Engineer: The site is an open stretch of strands and loops, where oily side chains lie among charged groups and exposed backbone. How does a nanobody cover the grease without stranding polar atoms? The target is a cupin domain-containing protein from Phenylobacterium sp.

Target sequence: MMQDDDRTVGRLVAAQDARWTALEPGVEYVLLKADATGFTTLTRFAAGATGGWHTHPGGEELFVVSGEAKMGGHVLRAGDYVETPPDGRHRVEALAETLLFVRLPQLPIYDVVAAKVQIGDET

Starting nanobody: QVQLQESGGGLVQAGDSLRLSCTTSGSISSNYALGWFRQAPGEEREFGASILNPENTEYADSVKGRFTISRDNAKNTVYLQMNSLKAEDTAVYYCAAGNIFLMKNVANYKYWGQGTQVTVSS

Predicted starting complex, target first:
Amino acid sequence: MMQDDDRTVGRLVAAQDARWTALEPGVEYVLLKADATGFTTLTRFAAGATGGWHTHPGGEELFVVSGEAKMGGHVLRAGDYVETPPDGRHRVEALAETLLFVRLPQLPIYDVVAAKVQIGDET
Amino acid sequence: QVQLQESGGGLVQAGDSLRLSCTTSGSISSNYALGWFRQAPGEEREFGASILNPENTEYADSVKGRFTISRDNAKNTVYLQMNSLKAEDTAVYYCAAGNIFLMKNVANYKYWGQGTQVTVSS
């Protein structure tokens, strides 16, 4: 049957079948692959959305599929590739609706954000 | 329509074991982590355990070594095996589904079951 003779495509995730999952306000992801070697996602940001501060154990590779975003003082645009080291803390701030392709060996470690609101930060 | 339904709660004695089950229905996908949270009377809902796959599990320090989370995707079921139960484990236990990046954070679990009572008498 379909075994090795059908190895033209190993696995397809069709765009119309993508099911987006909320991560944070204005930030969603699709988990394309997760196994012992790591994680692959699409992550999208609404215009003006800001991801939480985090670090990447084992680093991160990302590619800007579309849009425009800030990270670590750099402005990223469609076609840009970024490799982030595990020792830095960063976040993505979308200037426009932004779509990222992301490869991670391990899940990121996010800061605890709610403490600022709970410790008496005023609105 | 996504639903989670817990079962397996009850009254047991300290030192006993108990296995909780949670069945999921609807559009829960591999995008979601599944977790168990618990809430004692007068307390905030606290993280117990969560799982994406066998390589990616998390446990609260208070249950590590005593509780084991597992997931059977063919049966759309997540389990919590609770061994060496203590009176302090008395709580309503909730099954939940949330994003994979914040597996320990209660605020990031979108879908919740109704809860099942676990009471440990000593």

Analyst: Every structure and effect here comes from computation, not measurement. Numbering runs sequentially along each chain, without an antibody scheme. Residues are the binder's unless labelled as the target's.

Engineer: The first round is Ser27Asn, Asn31Ile, Leu52Ile and Leu102Met. In CDR1, Ser27 is free, while Asn31 hydrogen-bonds to target Arg19, Thr21, Tyr29 and Leu31. CDR2's Leu52 meets target Leu31 and Phe39, and CDR3's Leu102 meets target Leu23 and Tyr110. Could these tighten the hold?

Analyst: No, the predicted hold stays similar, so the baseline stands. Ile31 loses the hydrogen bonds, Ile52 keeps only target Phe39, and Met102 trades target Leu23 for Glu24. Ile100 newly reaches target Phe39, perhaps compensating.

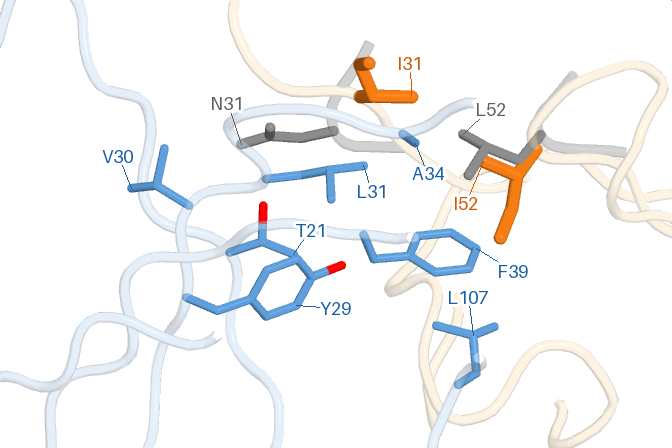
Asn31Ile and Leu52Ile near target Tyr29, Leu31 and Phe39, with old side chains gray, new ones orange and target residues blue. Throughout, dashed lines are the polar contacts of just the one model drawn; some don't hold up in repeat predictions, and the text doesn't count them.

Engineer: With Ser27Ala, Asn31Thr and Asn56Arg, where CDR2's Asn56 rests on target Phe39, does binding go down?

Analyst: Yes, predicted binding drops sharply. No reliable pose emerges, so the contacts can't identify a culprit.

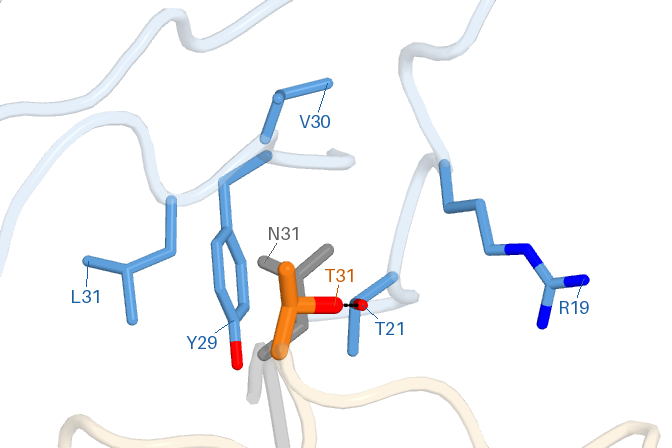
Asn31Thr near target Arg19, Thr21 and Tyr29.

Engineer: Take Tyr32His, Leu52Phe, Asn56Tyr and Ile100Tyr. Tyr32 touches target Thr21, and Ile100 lies against target Tyr29, Leu31 and Leu107. Do they affect binding at all?

Analyst: Yes, they weaken it greatly in the prediction, again leaving the pose uncertain. Three new rings may crowd the hydrophobic patch, but that is conjecture.

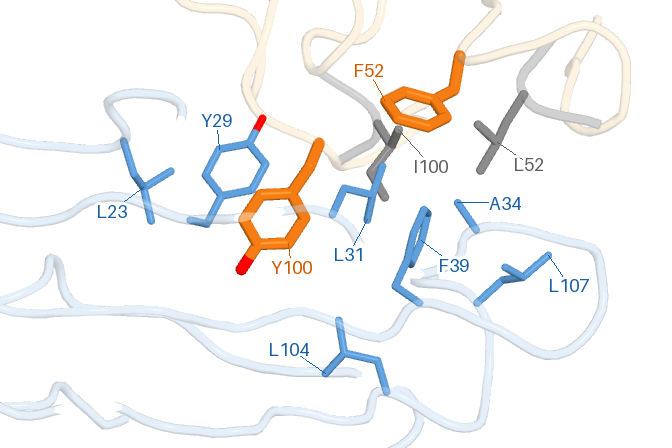
Ile100Tyr and Leu52Phe near target Tyr29, Leu31 and Phe39.

Engineer: Consider Asn56Trp, Leu102Tyr and Asn108Gly. Asn56 and Leu102 sit as before, and Asn108 grazes target Leu23. Stronger or weaker?

Analyst: Stronger, as modelled, and this becomes the baseline. The pose shifts. Trp56 covers target Phe39 and Asp35, hydrogen-bonding to the latter's backbone. Tyr102 keeps leucine's partners, adds target Ala115 and bonds to target Glu24. Gly108 brushes target Ile119. Rings with polar groups plausibly suit these mixed surfaces, though no swap is isolated.

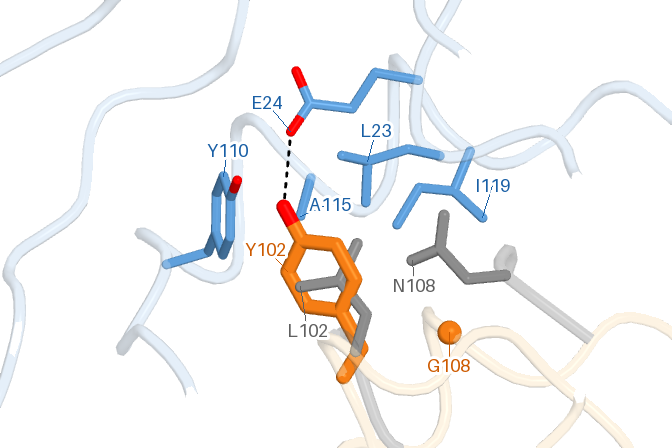
Leu102Tyr and Asn108Gly near target Leu23, Glu24, Tyr110 and Ile119.

Engineer: Now Glu55Trp and Tyr102Phe. Glu55 lies against target Asp35 and Ala36, and Tyr102 has that bond to target Glu24. Gain, loss or wash?

Analyst: A predicted gain, and both carry forward. Trp55 covers the same residues without putting a negative charge beside an aspartate, which may help. Phe102 gives up the hydrogen bond and trades target Ala115 for Val117.

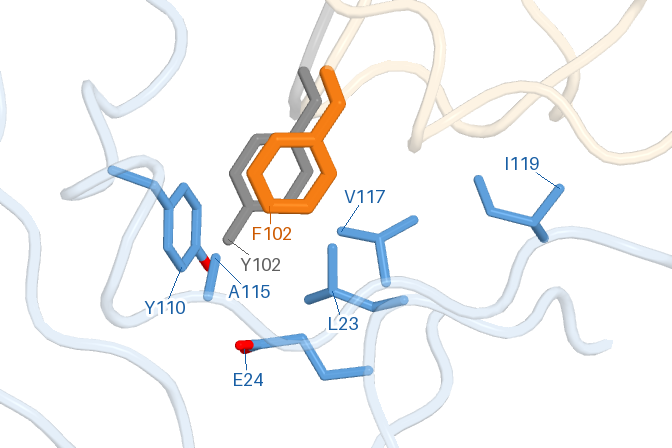
Tyr102Phe near target Leu23, Glu24, Tyr110 and Val117.

Engineer: Is binding enhanced by Ser30Arg, Ala33Ile, Glu58Tyr and Asn105Arg? Ser30 skims target Leu31, Asn105 skims target Val112, and the others lack steady partners.

Analyst: Yes, computed binding is enhanced, making a new baseline. Arg30 bonds to target Leu31's backbone, despite the like charge of target Arg11 nearby. Arg105 bonds to target Tyr110's backbone and leans on target Val113. Tyr58 grazes target Phe39 and Leu107, while Ile33 stays unengaged. Arginine's reach toward backbone oxygens may contribute.

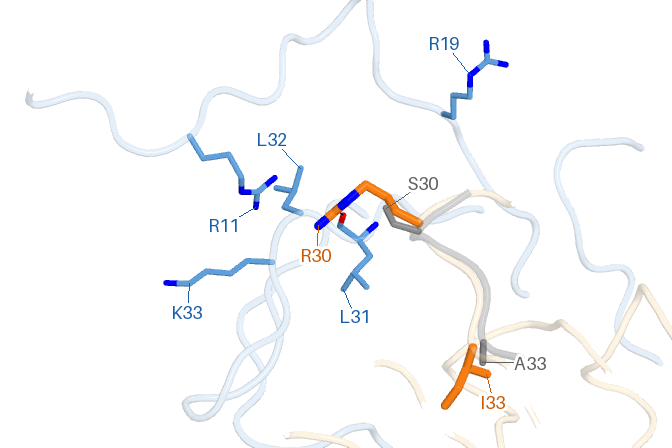
Ser30Arg and Ala33Ile near target Arg11, Leu31 and Lys33.

Engineer: Could Asn99Pro, Phe102Tyr and Met103Tyr tighten the hold? In CDR3, Asn99 now bonds to target Ala22's backbone and touches target Tyr29. Phe102 contacts target Leu23, Glu24, Tyr110 and Val117, and Met103 meets target Leu107.

Analyst: No, the predicted hold is looser. Tyr102 regains its bond to target Glu24, and Tyr103 keeps methionine's partner. Pro99 still touches target Tyr29 but cannot donate a hydrogen bond, a possible cause.

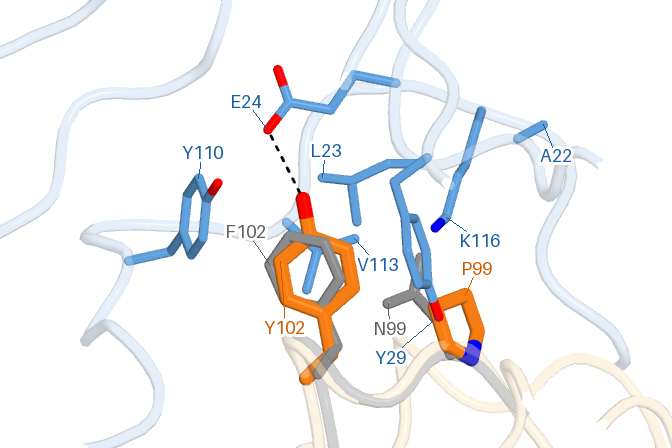
Phe102Tyr and Asn99Pro near target Ala22, Glu24 and Tyr29.

Engineer: Pair Asn99Pro with Pro54Glu, where Pro54 has no steady partner. Does binding fall?

Analyst: Yes, it falls in the model. Glu54 finds no partner either, and the bond to target Ala22 disappears again. That points toward Pro99, although either swap could alter loop shape.

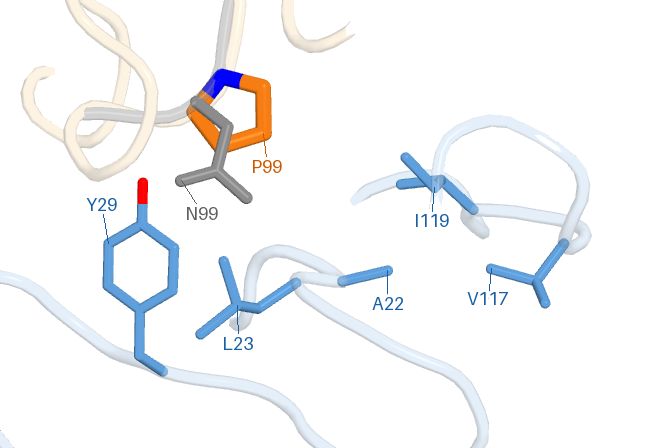
Asn99Pro near target Ala22, Leu23 and Tyr29.

Engineer: Do Ile100Val and Phe102Tyr do anything? Ile100 still spans target Tyr29, Leu31 and Leu107.

Analyst: Yes, they weaken predicted binding. Tyr102 keeps the ring's contacts and bonds to target Glu24. Val100 retains the backbone bond to target Tyr29 but misses target Leu31, so being a carbon shorter may matter.

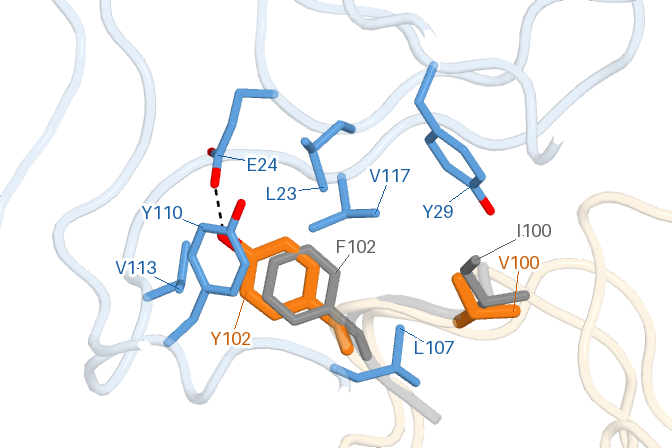
Phe102Tyr and Ile100Val near target Glu24, Tyr29 and Leu107.

Engineer: Ser29Tyr, Tyr58Gly and Lys110Arg: stronger or weaker? Ser29 brushes target Thr21, and Tyr58 has only its glancing contacts. Lys110 rests on target Ile119 and forms a salt bridge with target Glu122.

Analyst: Weaker, by prediction. None of the replacements holds a steady contact, and Asn31's hydrogen bonds rearrange. Arginine keeps the charge yet loses the bridge, but the cause could lie with any of the three.

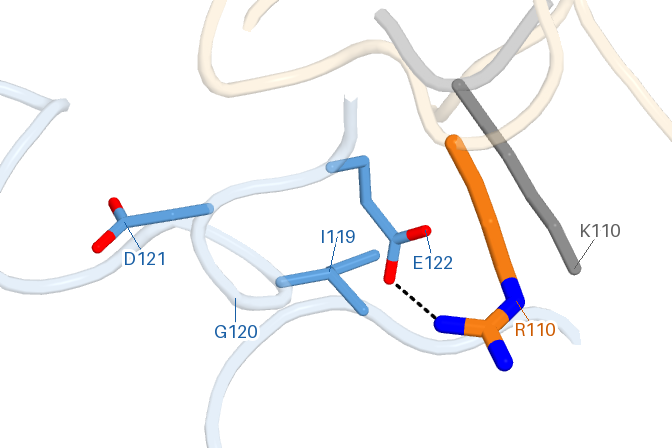
Lys110Arg near target Ile119 and Glu122.

Engineer: Arg30Lys, Gly98Phe and Arg105Tyr: gain, loss or wash? Both arginines bond to target backbone, and Gly98 has no regular contact.

Analyst: A large predicted loss, without a dependable pose. A ring replacing glycine might distort CDR3's base, though no contacts are available to support that.

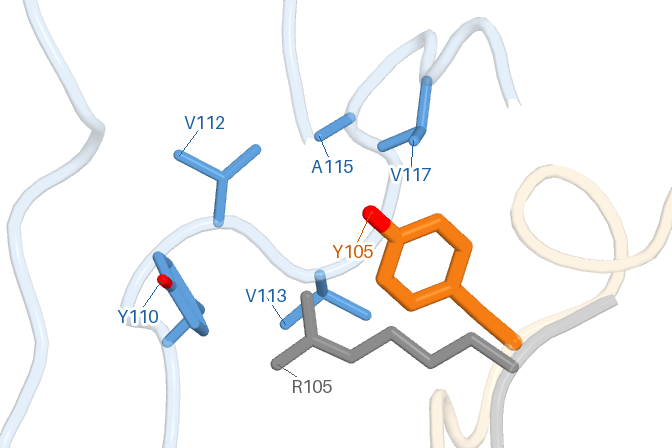
Arg105Tyr, laid onto the baseline's pose, near target Tyr110 and Val113.

Engineer: Is binding enhanced by Ile28Leu and Met103Tyr? Ile28 is unengaged, and Met103 sits on target Leu107.

Analyst: No, computed binding is essentially unaltered, so neither is kept. Leu28 grazes target Arg19, which Ser27 now hydrogen-bonds. Tyr103 still meets target Leu107, suggesting room for either side chain.

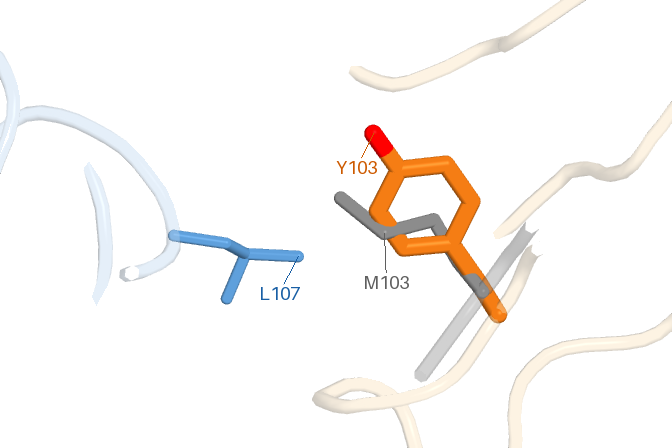
Met103Tyr beside target Leu107.

Engineer: Could Asn99Pro and Phe102Tyr alone tighten the hold? The old residues touch target Ala22 and Tyr29, and the patch around target Leu23, respectively.

Analyst: No, the modelled hold is far looser. The bond to target Ala22 goes, and Tyr102 bonds to target Glu24 while trading target Val117 for Val113. The contacts don't explain why this fares worse than the version including Met103Tyr.

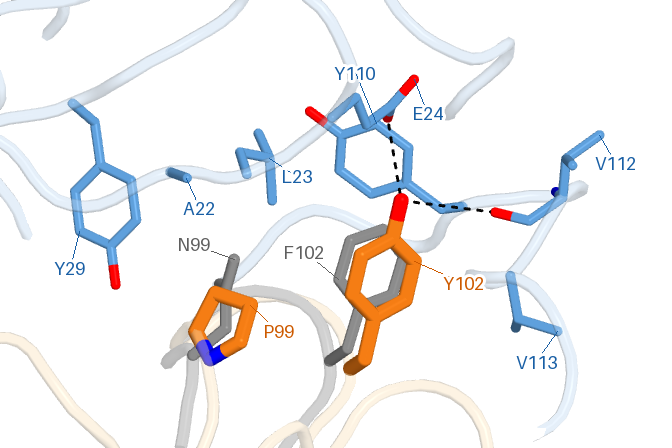
Phe102Tyr and Asn99Pro near target Ala22, Leu23 and Glu24.

Engineer: Asn31Ser, Tyr32Met, Arg105Met and Lys110Gln replace the CDR1 hydrogen-bond network, a contact with target Thr21, a backbone bond and the salt bridge. Does binding drop?

Analyst: No, it is predicted to stay level, and the baseline remains. Ser31 still bonds to target Tyr29 and Leu31, and Met32 keeps target Thr21. Met105 meets target Ala115, and Gln110 brushes target Ala22. Apparently neither positive charge is essential.

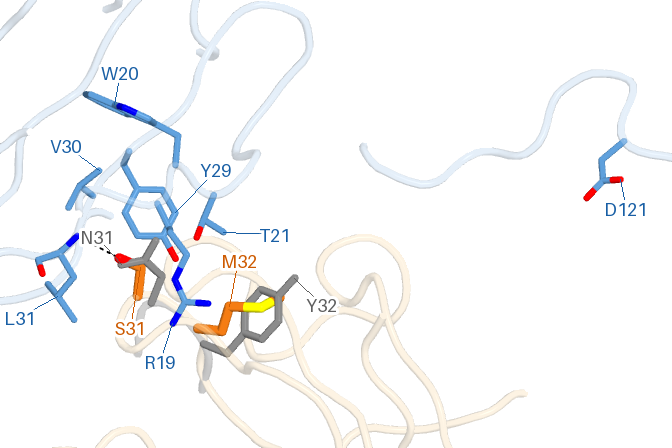
Asn31Ser and Tyr32Met near target Thr21, Tyr29 and Leu31.

Engineer: Do Asn53Gln, Trp56Ile, Tyr58Trp and Tyr111Thr change anything? Asn53 bonds to target Ala34's backbone, and Trp56 to target Asp35's while covering target Phe39 and Gln106. Tyr58 grazes target Phe39, and Tyr111 grazes target Glu122.

Analyst: Yes, they severely weaken predicted binding. Gln53 and Thr111 are unengaged, Ile56 moves onto target Ala34 and Asp35, and Trp58 takes over target Phe39. Both backbone bonds vanish and Trp55 loses its contacts, so CDR2's fit probably suffers as a whole.

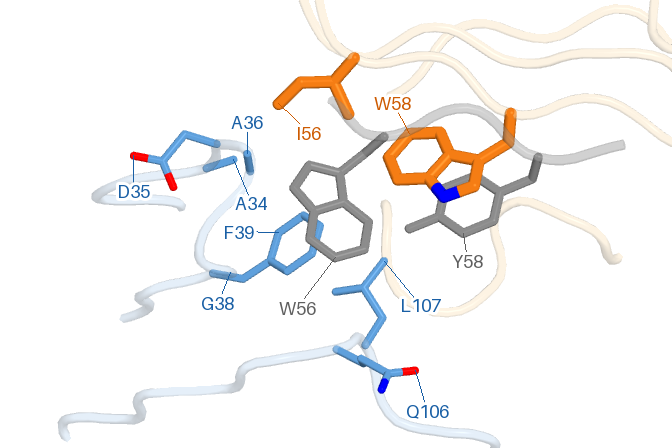
Trp56Ile and Tyr58Trp near target Ala34, Asp35 and Phe39.

Engineer: Thr57Lys with Phe102Tyr: stronger or weaker? Thr57 has no steady partner, and Phe102 sits on its usual patch.

Analyst: Neither; the prediction is comparable, and the baseline stays. Lys57 is free, and Tyr102 bonds to target Glu24 but loses target Val117. The hydroxyl seems roughly neutral, which shifts suspicion for earlier losses toward Pro99 and Val100.

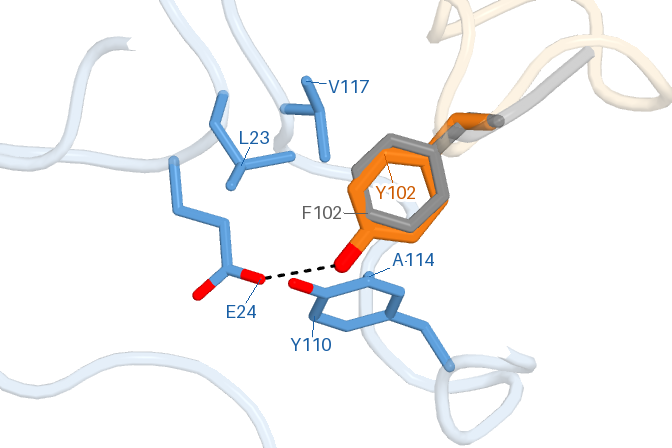
Phe102Tyr near target Glu24, Tyr110 and Val117.

Engineer: Arg30Ser, Trp55Glu, Met103Val and Ala107Asp: gain, loss or wash? The first three contact target Leu31, Asp35 with Ala36, and Leu107, respectively. Ala107 skims target Val117 and Ile119.

Analyst: A large computed loss. Ser30 and Val103 hardly reach their partners, and Asp107 only grazes target Lys116. Glu55 bonds to target Ala36's backbone but returns negative charge beside target Asp35. Repulsion and thinner packing may both contribute.

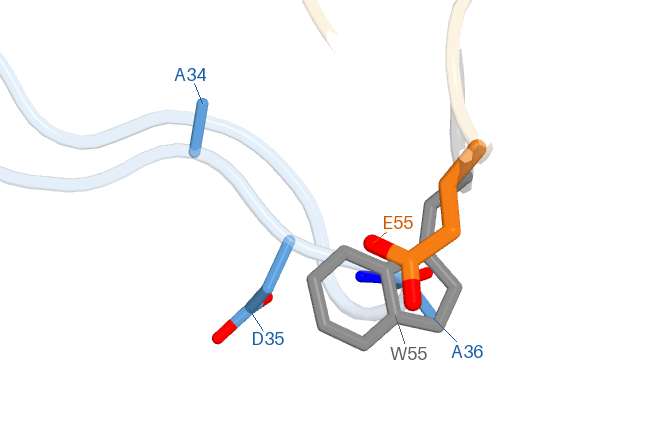
Trp55Glu near target Ala34, Asp35 and Ala36.

Engineer: Which design comes out best?

Analyst: The baseline from round six, predicted to bind far better than the start, with a confidently modelled interface. It carries Ser30Arg, Ala33Ile, Glu55Trp, Asn56Trp, Glu58Tyr, Leu102Phe, Asn105Arg and Asn108Gly.

Final nanobody: QVQLQESGGGLVQAGDSLRLSCTTSGSISRNYILGWFRQAPGEEREFGASILNPWWTYYADSVKGRFTISRDNAKNTVYLQMNSLKAEDTAVYYCAAGNIFFMKRVAGYKYWGQGTQVTVSS

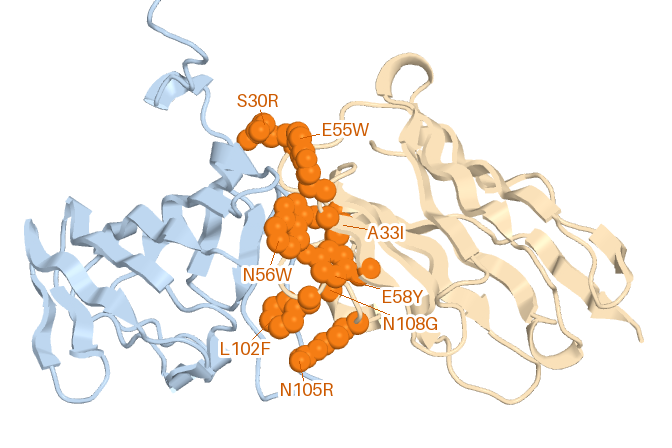
The final complex, target pale blue and binder pale orange, with side chains that differ from the start as orange spheres.

Engineer: So what does this target want?

Analyst: The predictions favor a hydrophobic CDR3: Ile100, Phe101 and a ring at 102, covering target Leu23, Tyr29, Leu107 and Tyr110. In CDR2 they favor Leu52 and Trp56 over target Phe39, with Trp55 on the target's Asp35 loop. Around that, Arg30, Asn53, Trp56 and Asn99 donate hydrogen bonds to target backbone. Positions 31, 32, 103, 105 and 110 tolerate some substitutions.

They disfavor proline at 99 and, less certainly, a shorter side chain at 100, an acid at 55 or extensive changes around Trp56. Because every round combines swaps, these preferences remain inferences.